The starting design is a nanobody that sits against the N-terminal strand and helices of its target, a bacterial HigB domain-containing protein from a toxin-antitoxin system. All structures and binding effects here are computed, with no experimental measurements behind them.

Target: MHIIARKTLIEFAEKYPDAKAPLKRWWTVCRKNNFGSFAELKRTFGSADIVLNCLIFNIGEGKYRLVARVNFTAYRLWIKYILPHKAYEKLNLREDEKCQ

Starting nanobody: QVQLQESGGGLVQAGGSLRLSCAASGSISSDDDMGWYRQAPGKQRELVAVINPEEINYADSVKGRFTISRDNAKNTVYLQMDSLRPEDTAVYYCNAYDYEYTFQSYWGQGTQVTVSS

This is the structural model for those sequences.
């Protein structure tokens, strides 16, 4: 998968050092695979969800959430948010124009 | 585990050009970020340009005047600086981010660019 808006990833890893190892694992899997559908992706990321055009990944055993807009045709992930679980619960992704 | 060496800084008249180079050694891949930041006296370090396989980003203040490029065979990033202005005077730092091994930033020692009026 092509990974776009990498600044969000770098900034979060600097702020939350315990996120580095799980984000590195997420990075490695996404860079080594091209997922053509959510069904293909979910076979690798069993706890992933989808809301509109946004994928939601569990990072660090559910401590963090990574939200990315996906284009399965172009094999692109555009990182929108990386948040602690509590901050993620305050999002309304169905009303988020970036997920539409 | 990544070492960055800048070159090409110096003194130039306003309206002139410089080309900065940064050679990377160690475990850096073509998939990683490479770029340039700058710091003028009394100011915070600011992004100038960054390049990876997916995107190139410029600071608004240099857009149209500066061009970043990368030679993956040499692990070297370049900053072509045209139409230089006195406000471009700063120490320019090479930067790389390693996603595969260390998941962290690396910085060069910096090279001085001075633009005289």
């Amino acid at each position: 998968m092509h990974i776009i808006a990498r600044k969000t990833l770098i900034e979060f890893a600097e702020k939350y050092p315990d996120a580095k190892a799980p984000l590195k694992r997420w990075w490695t899997v996404c860079r080594k695979n091209n997922f053509g559908s959510f069904a293909e992706l979910k076979r690798t990321f069993g706890s992933a969800d989808i809301v509109l055009n946004c994928l939601i990944f569990n990072i660090g055993e559910g401590k963090y959430r990574l939200v990315a807009r996906v284009n399965f045709t172009a094999y692109r992930l555009w990182i929108k948010y990386i948040l602690p679980h509590k901050a993620y619960e305050k999002l309304n992704l169905r009303e988020d124009e970036k997920c539409q | 585990q990544v070492q960055l060496q800048e070159s090409g800084g110096g003194l130039v008249q306003a309206g002139g050009s410089l080309r900065l180079s940064c050679a990377a050694s160690g475990s850096i891949s073509s998939d990683d970020d490479m770029g340039w930041y700058r710091q003028a006296p009394g100011k915070q370090r600011e992004l100038v340009a960054v390049i990876n396989p997916e995107e190139i980003n410029y600071a608004d203040s240099v857009k149209g005047r500066f061009t970043i490029s990368r030679d993956n065979a040499k692990n070297t990033v370049y900053l072509q600086m045209d139409s230089l202005r006195p406000e471009d005077t700063a120490v320019y730092y090479c930067n790389a981010y390693d996603y595969e091994y260390t998941f962290q930033s690396y910085w060069g020692q910096g090279t001085q660019v001075t633009v005289s009026s």

Numbering is sequential along each chain, not by an antibody scheme. The binder's CDR1 and CDR2 gather around target R6: D31 and D33 form salt bridges with it, N52 rests against it, and E54 and E55 reach the neighbouring H2 and A5. CDR3 lies across the helices, with binder Y97, Y99 and F103 covering a surface that includes target L9, I10, L23 and W27.

## Trial 1: D98->E

Binder D98, in CDR3, has no persistent contact with the target, and the mutation lengthens it by one methylene. Predicted binding is improved, so E98 is carried forward. The glutamate makes no persistent contact either, leaving the gain unexplained by the interface.

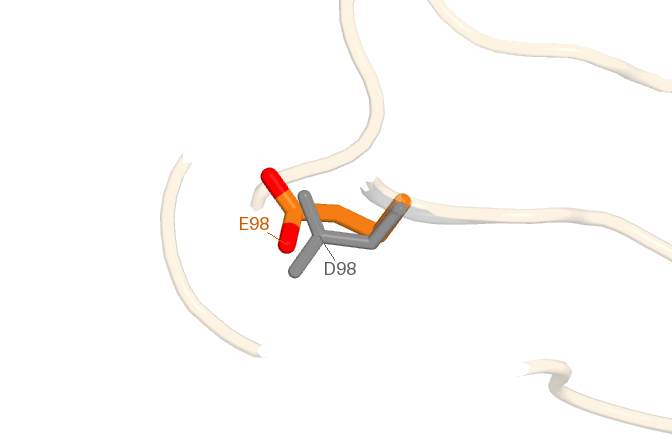
D98->E has no target residue near enough to draw; close-ups show the old side chain in gray, the new in orange and target residues in blue. The close-ups each come from a single predicted structure, whose polar contacts are dashed; the text goes by what most predictions agree on, which may be fewer bonds.

## Trial 2: F103->H

Binder F103, in CDR3, nestles among target L9, A13, K20, L23, K24 and W27. With histidine here the design ranks far worse than the running best, and no reliable pose emerges. The site is lined by hydrophobic groups, including the aliphatic stems of the lysines, and a smaller, polar ring probably suits it poorly.

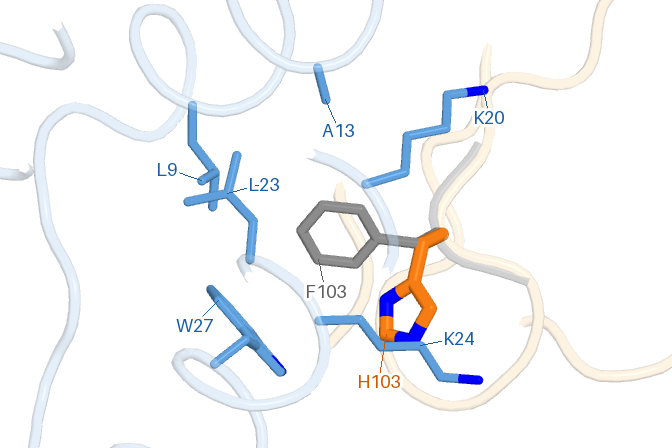
F103->H, superimposed on the earlier pose, with target L9, A13, K20, L23, K24 and W27.

## Trial 3: Y97->M

Binder Y97, in CDR3, leans on target I10. Replacing it with methionine increases predicted affinity, and M97 joins E98 in the running best.

The new side chain lies against both K7 and I10 of the target. Binder Y37 gains a hydrogen bond to target E11, and binder Y99 one to the target R6 backbone, although F103 loses touch with target A13. A flexible, nonpolar chain may follow the helix surface better than a rigid ring.

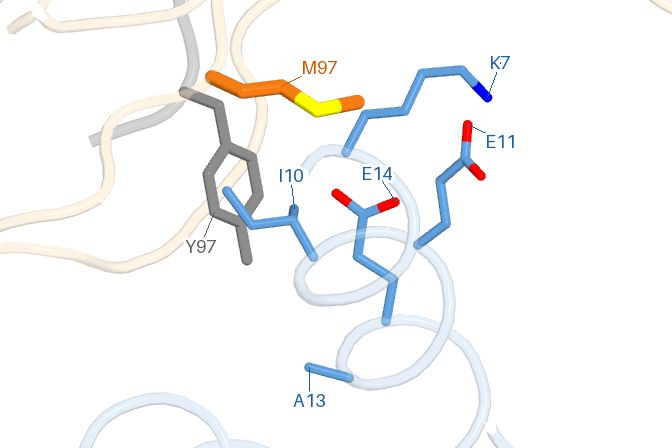
Y97->M with target K7, I10, E11, A13 and E14.

## Trial 4: N52->L

Binder N52, in CDR2, rests against target R6. Leucine, similar in size but nonpolar, is predicted to impair binding and is not kept. It only grazes R6, while binder E55 loses its hold on target I4 and A5 and the Y37 hydrogen bond disappears. A new bond from binder Q104 to target K20 does not compensate. The charged surroundings of R6 seem to favor a small polar neighbour.

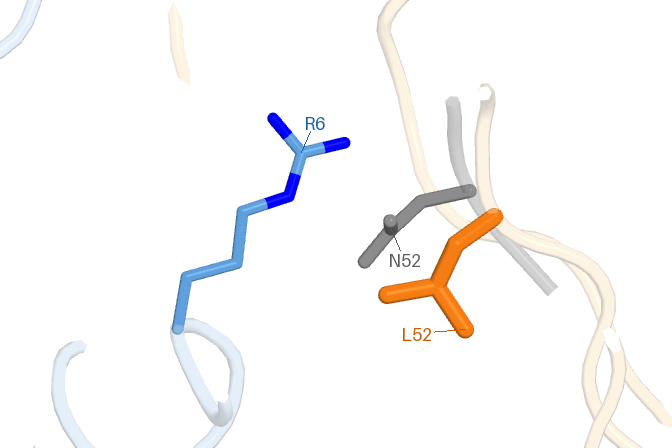
N52->L with target R6.

## Trial 5: D33->I

Binder D33, in CDR1, forms a salt bridge with target R6, and isoleucine substitutes a branched hydrocarbon for its carboxylate. Predicted binding is sharply reduced. I33 finds no lasting partner, the pose shifts, and binder N52 and E55 come away from target R6 and I4. The salt bridge likely helps position this whole side of the nanobody, and D33 stays.

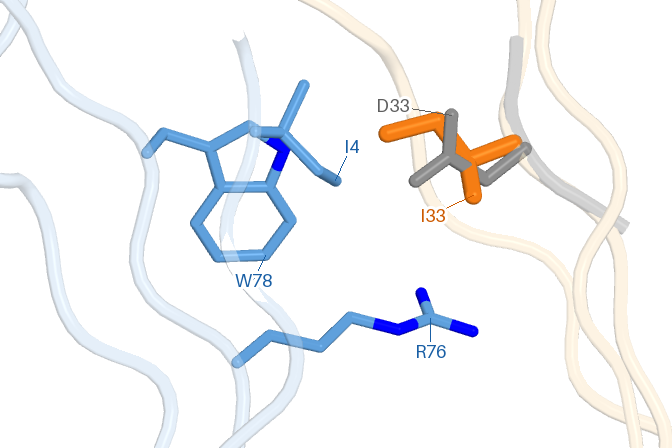
D33->I, with the old binder superimposed on the new pose, and target I4, R76 and W78.

## Trial 6: E54->D

Binder E54, in CDR2, lies against target H2 and hydrogen-bonds to it. Shortening it to aspartate is predicted to improve binding, and the running best now carries D54, M97 and E98.

D54 keeps the H2 interactions and adds a hydrogen bond to the target I3 backbone and salt bridges with target R6 and R31. Elsewhere, binder F103 regains target A13 and Y37 loses its bond to target E11. Since the charge is the same, the gain probably comes from placement, with the shorter chain holding its carboxylate where both arginines can reach it.

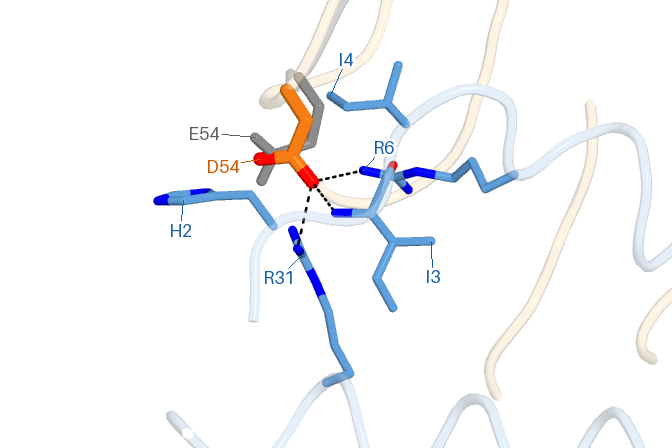
E54->D with target H2, I3, I4, R6 and R31.

## Trial 7: F103->Q

In the running best, binder F103 contacts target L9, I10, A13, K20, L23, K24 and W27. When glutamine takes its place, predicted affinity decreases steeply and the complex cannot be modelled with confidence. As with histidine, the likely trouble is a polar group where the target offers a nonpolar hollow.

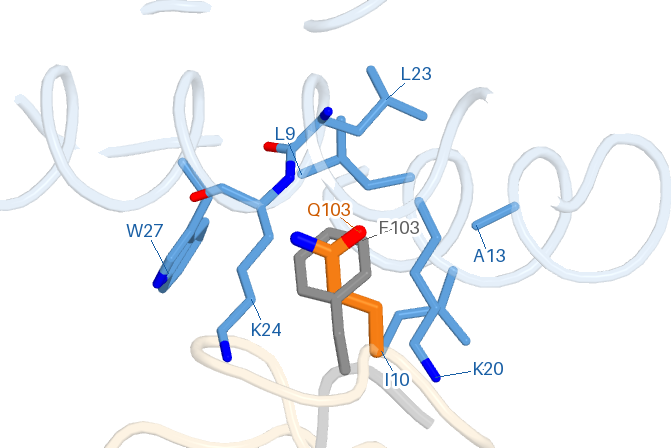
F103->Q, superimposed on the earlier pose, with target L9, I10, A13, K20, L23, K24 and W27.

## Trial 8: N52->W

Binder N52 now hydrogen-bonds to target R6 as well as resting against it. The tryptophan variant ranks far worse. W52 has no lasting target contact, and its neighbours suffer: binder D31 loses its salt bridge to target R31, D33 its packing against R6, and D54 its hydrogen bond to H2. Binder E100 and S105 pick up target R31 and E14, to little avail. Together with leucine, this suggests that hydrophobic bulk here disturbs the polar network around R6.

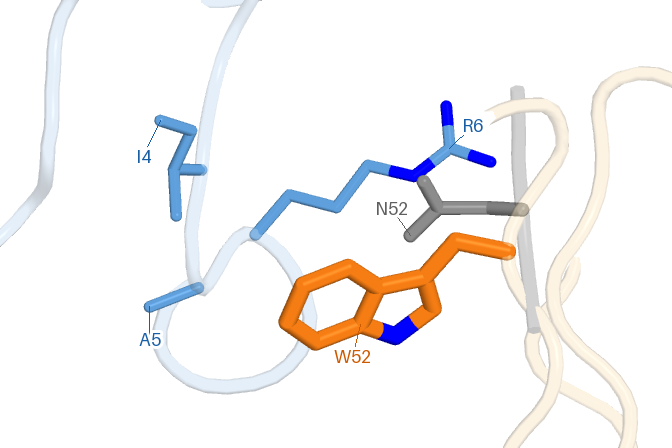
N52->W with target I4, A5 and R6.

## Trial 9: Q104->K

Binder Q104, in CDR3, only brushes target I10 and K20. With lysine, predicted binding is essentially unchanged, and the running best stands. The new positive charge sits near target K20, but any repulsion seems to cost little, perhaps because both flexible chains can turn toward solvent.

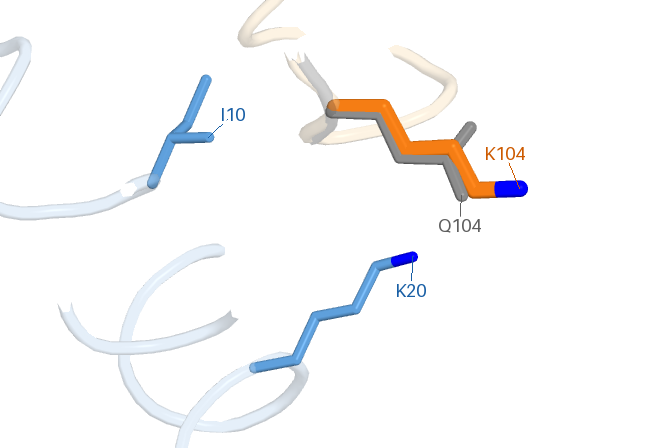
Q104->K with target I10 and K20.

## Trial 10: S105->Q

Binder S105, in CDR3, makes glancing contact with target I10 and E14. The longer glutamine ranks about the same and is not adopted. It does settle against both residues and hydrogen-bond to E14. At the rim of an interface, such gains may only repay the cost of ordering a side chain and displacing water.

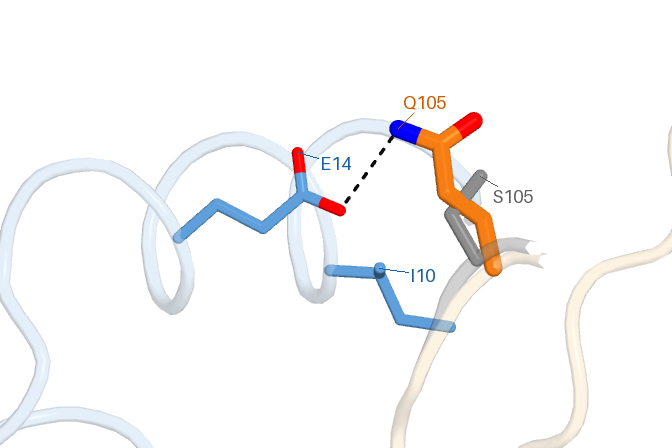
S105->Q with target I10 and E14.

## Trial 11: E55->K

Binder E55, in CDR2, lies against target I4 and hydrogen-bonds to the A5 backbone. Reversing its charge with lysine is predicted to impair binding severely. K55 makes no persistent contact, binder D33 and N52 no longer pack against target R6, and D54 loses its bond to the target I3 backbone. Binder E100 and Q104 gain polar contacts with target R31 and K20, without rescue. Lysine cannot accept a backbone hydrogen bond as glutamate can, and its charge is probably unwelcome near R6.

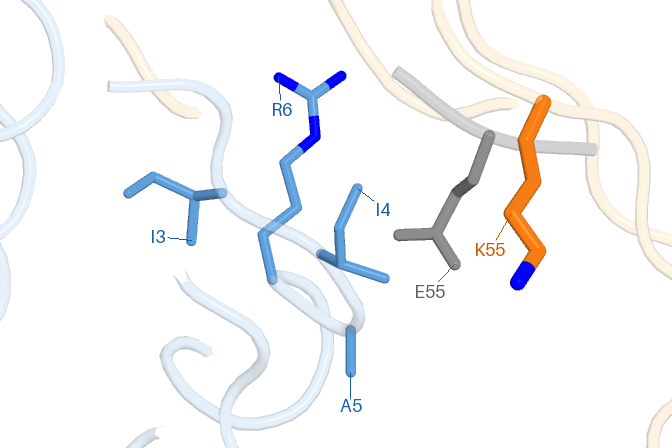
E55->K with target I3, I4, A5 and R6.

## Trial 12: Y99->K

Binder Y99, in CDR3, sits against target R6, I10 and W27 and hydrogen-bonds to the K7 backbone. Lysine here brings a large decrease in predicted affinity, with no dependable pose. Losing the ring while adding positive charge to a basic patch is a plausible cause.

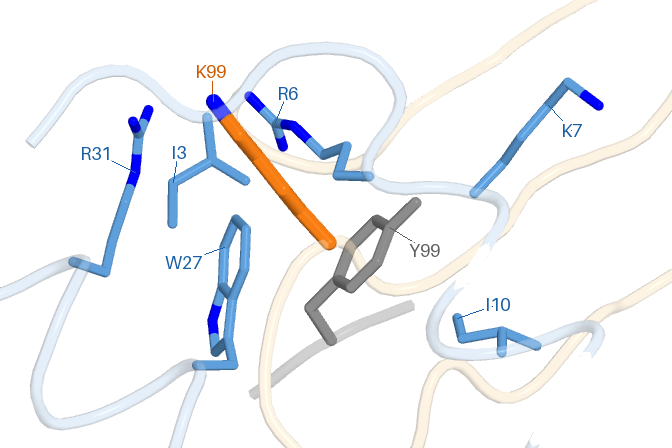
Y99->K, superimposed on the earlier pose, with target I3, R6, K7, I10, W27 and R31.

## Trial 13: D54->Q

Binder D54 engages target H2, the I3 backbone, R6 and R31. Changing it to glutamine reduces predicted binding, so aspartate remains. Q54 keeps only the H2 interactions, much like the original glutamate. Binder D31 also loses its salt bridge to target R31, which binder E100 picks up, and F103 leaves target A13. Across the three residues tried, the best fit appears to need both a negative charge and a short reach.

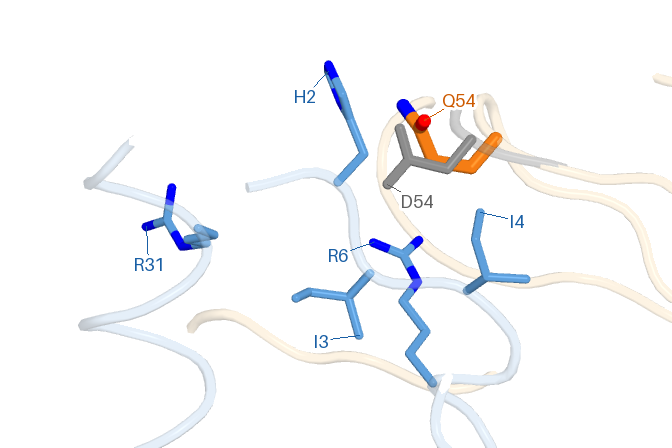
D54->Q with target H2, I3, I4, R6 and R31.

## Trial 14: T102->W

Binder T102, in CDR3, hydrogen-bonds through its backbone to target K20. With tryptophan, the design ranks far worse. W102 does contact target L9, L23, K24 and W27, but the pose shifts, and binder D31, D33 and D54 lose interactions with target R31, R6 and I3. The indole covers surface that binder F103 uses in the running best, so it probably competes for that site and pulls the nanobody out of register.

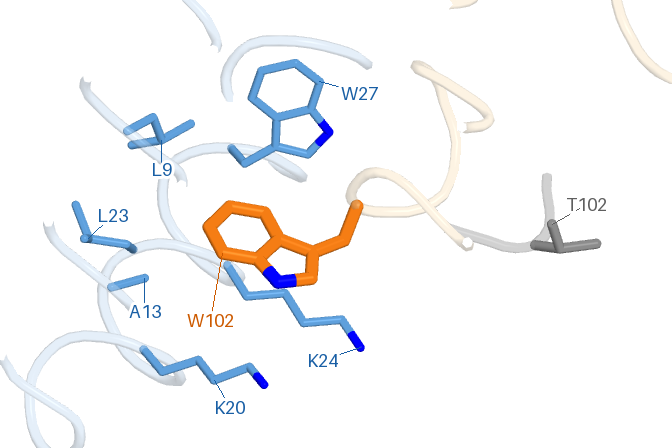
T102->W, with the old binder superimposed on the new pose, and target L9, A13, K20, L23, K24 and W27.

## Trial 15: Y99->R

Arginine replaces binder Y99, whose contacts are target R6, I10, W27 and the K7 backbone. Predicted binding is greatly reduced, and the placement of the nanobody becomes uncertain. A guanidinium is flat and can donate hydrogen bonds, but it seems no substitute for a neutral aromatic ring beside target R6.

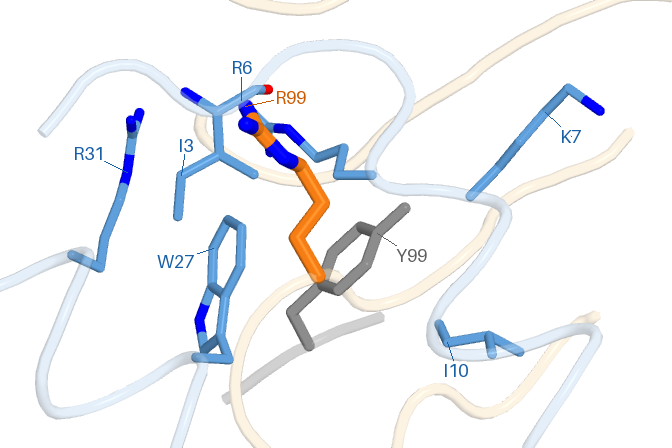
Y99->R, superimposed on the earlier pose, with target I3, R6, K7, I10, W27 and R31.

## Trial 16: S105->G

Glycine removes the side chain of binder S105, which skims target I10 and E14. Predicted affinity stays about level, and serine is retained. G105 makes the same marginal contacts. With glutamine also neutral, this side chain appears to contribute little.

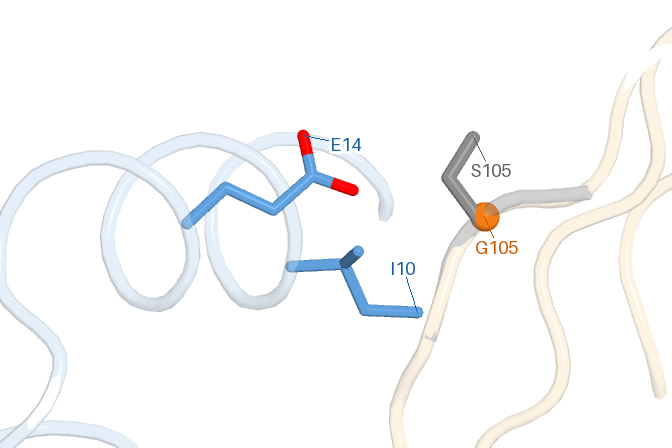
S105->G with target I10 and E14.

## Trial 17: Y99->L

Leucine is an uncharged, aliphatic replacement for binder Y99, which packs against target R6, I10 and W27 and bonds to the K7 backbone. The mutation is predicted to impair binding greatly. L99 still touches R6, I10 and W27, but the hydrogen bond is gone. Positive charge therefore cannot explain every loss at this position. More likely the site favors tyrosine's broad ring, its hydroxyl or both, which these variants do not separate.

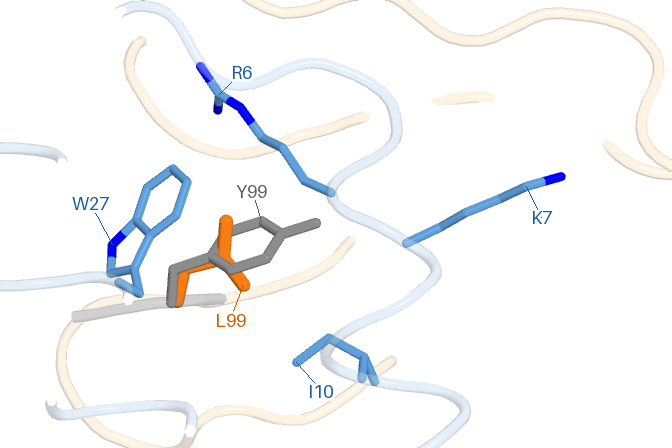
Y99->L with target R6, K7, I10 and W27.

## The final design

The best design overall carries E54->D/Y97->M/D98->E. It ranks far better than the start, and its interface is predicted with confidence.

Final nanobody: QVQLQESGGGLVQAGGSLRLSCAASGSISSDDDMGWYRQAPGKQRELVAVINPDEINYADSVKGRFTISRDNAKNTVYLQMDSLRPEDTAVYYCNAMEYEYTFQSYWGQGTQVTVSS

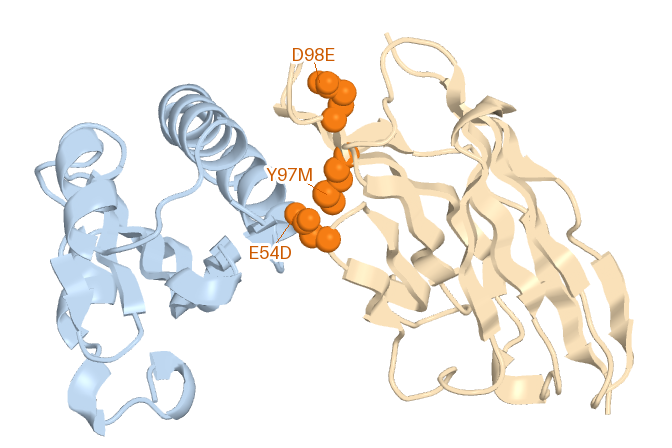
The whole final complex, with the target in pale blue, the binder in pale orange and the side chains that differ from the start as orange spheres.

The predictions favor a binder that serves two adjoining surfaces. The first, target R6 and R31 with the N-terminal strand, wants well-placed carboxylates: binder D31 and D33 for salt bridges, a short aspartate at 54 to reach both arginines, and E55 to meet the A5 backbone. D31 was never varied, so its role is inferred from contacts alone. Among these acids, the small polar N52 fares better than either hydrophobic replacement.

The second surface, on the helices, wants phenylalanine at binder 103 against target L9, L23 and W27, tyrosine at 99 among target R6, I10 and W27, and a flexible nonpolar methionine at 97 over target K7 and I10. The backbone of binder residues 100 to 102 fastens the loop to target K20 and K24. E98 is favored for reasons the contacts do not reveal, while positions 104 and 105 tolerate the changes tried.

The predictions argue against removing the acids around target R6, putting positive charge at binder 55 or 99, trading Y99 for an aliphatic residue, making 103 polar, or adding bulk at 52 or 102. Extra contacts seem to help little at the rim, and they do not make up for disturbing the network around R6.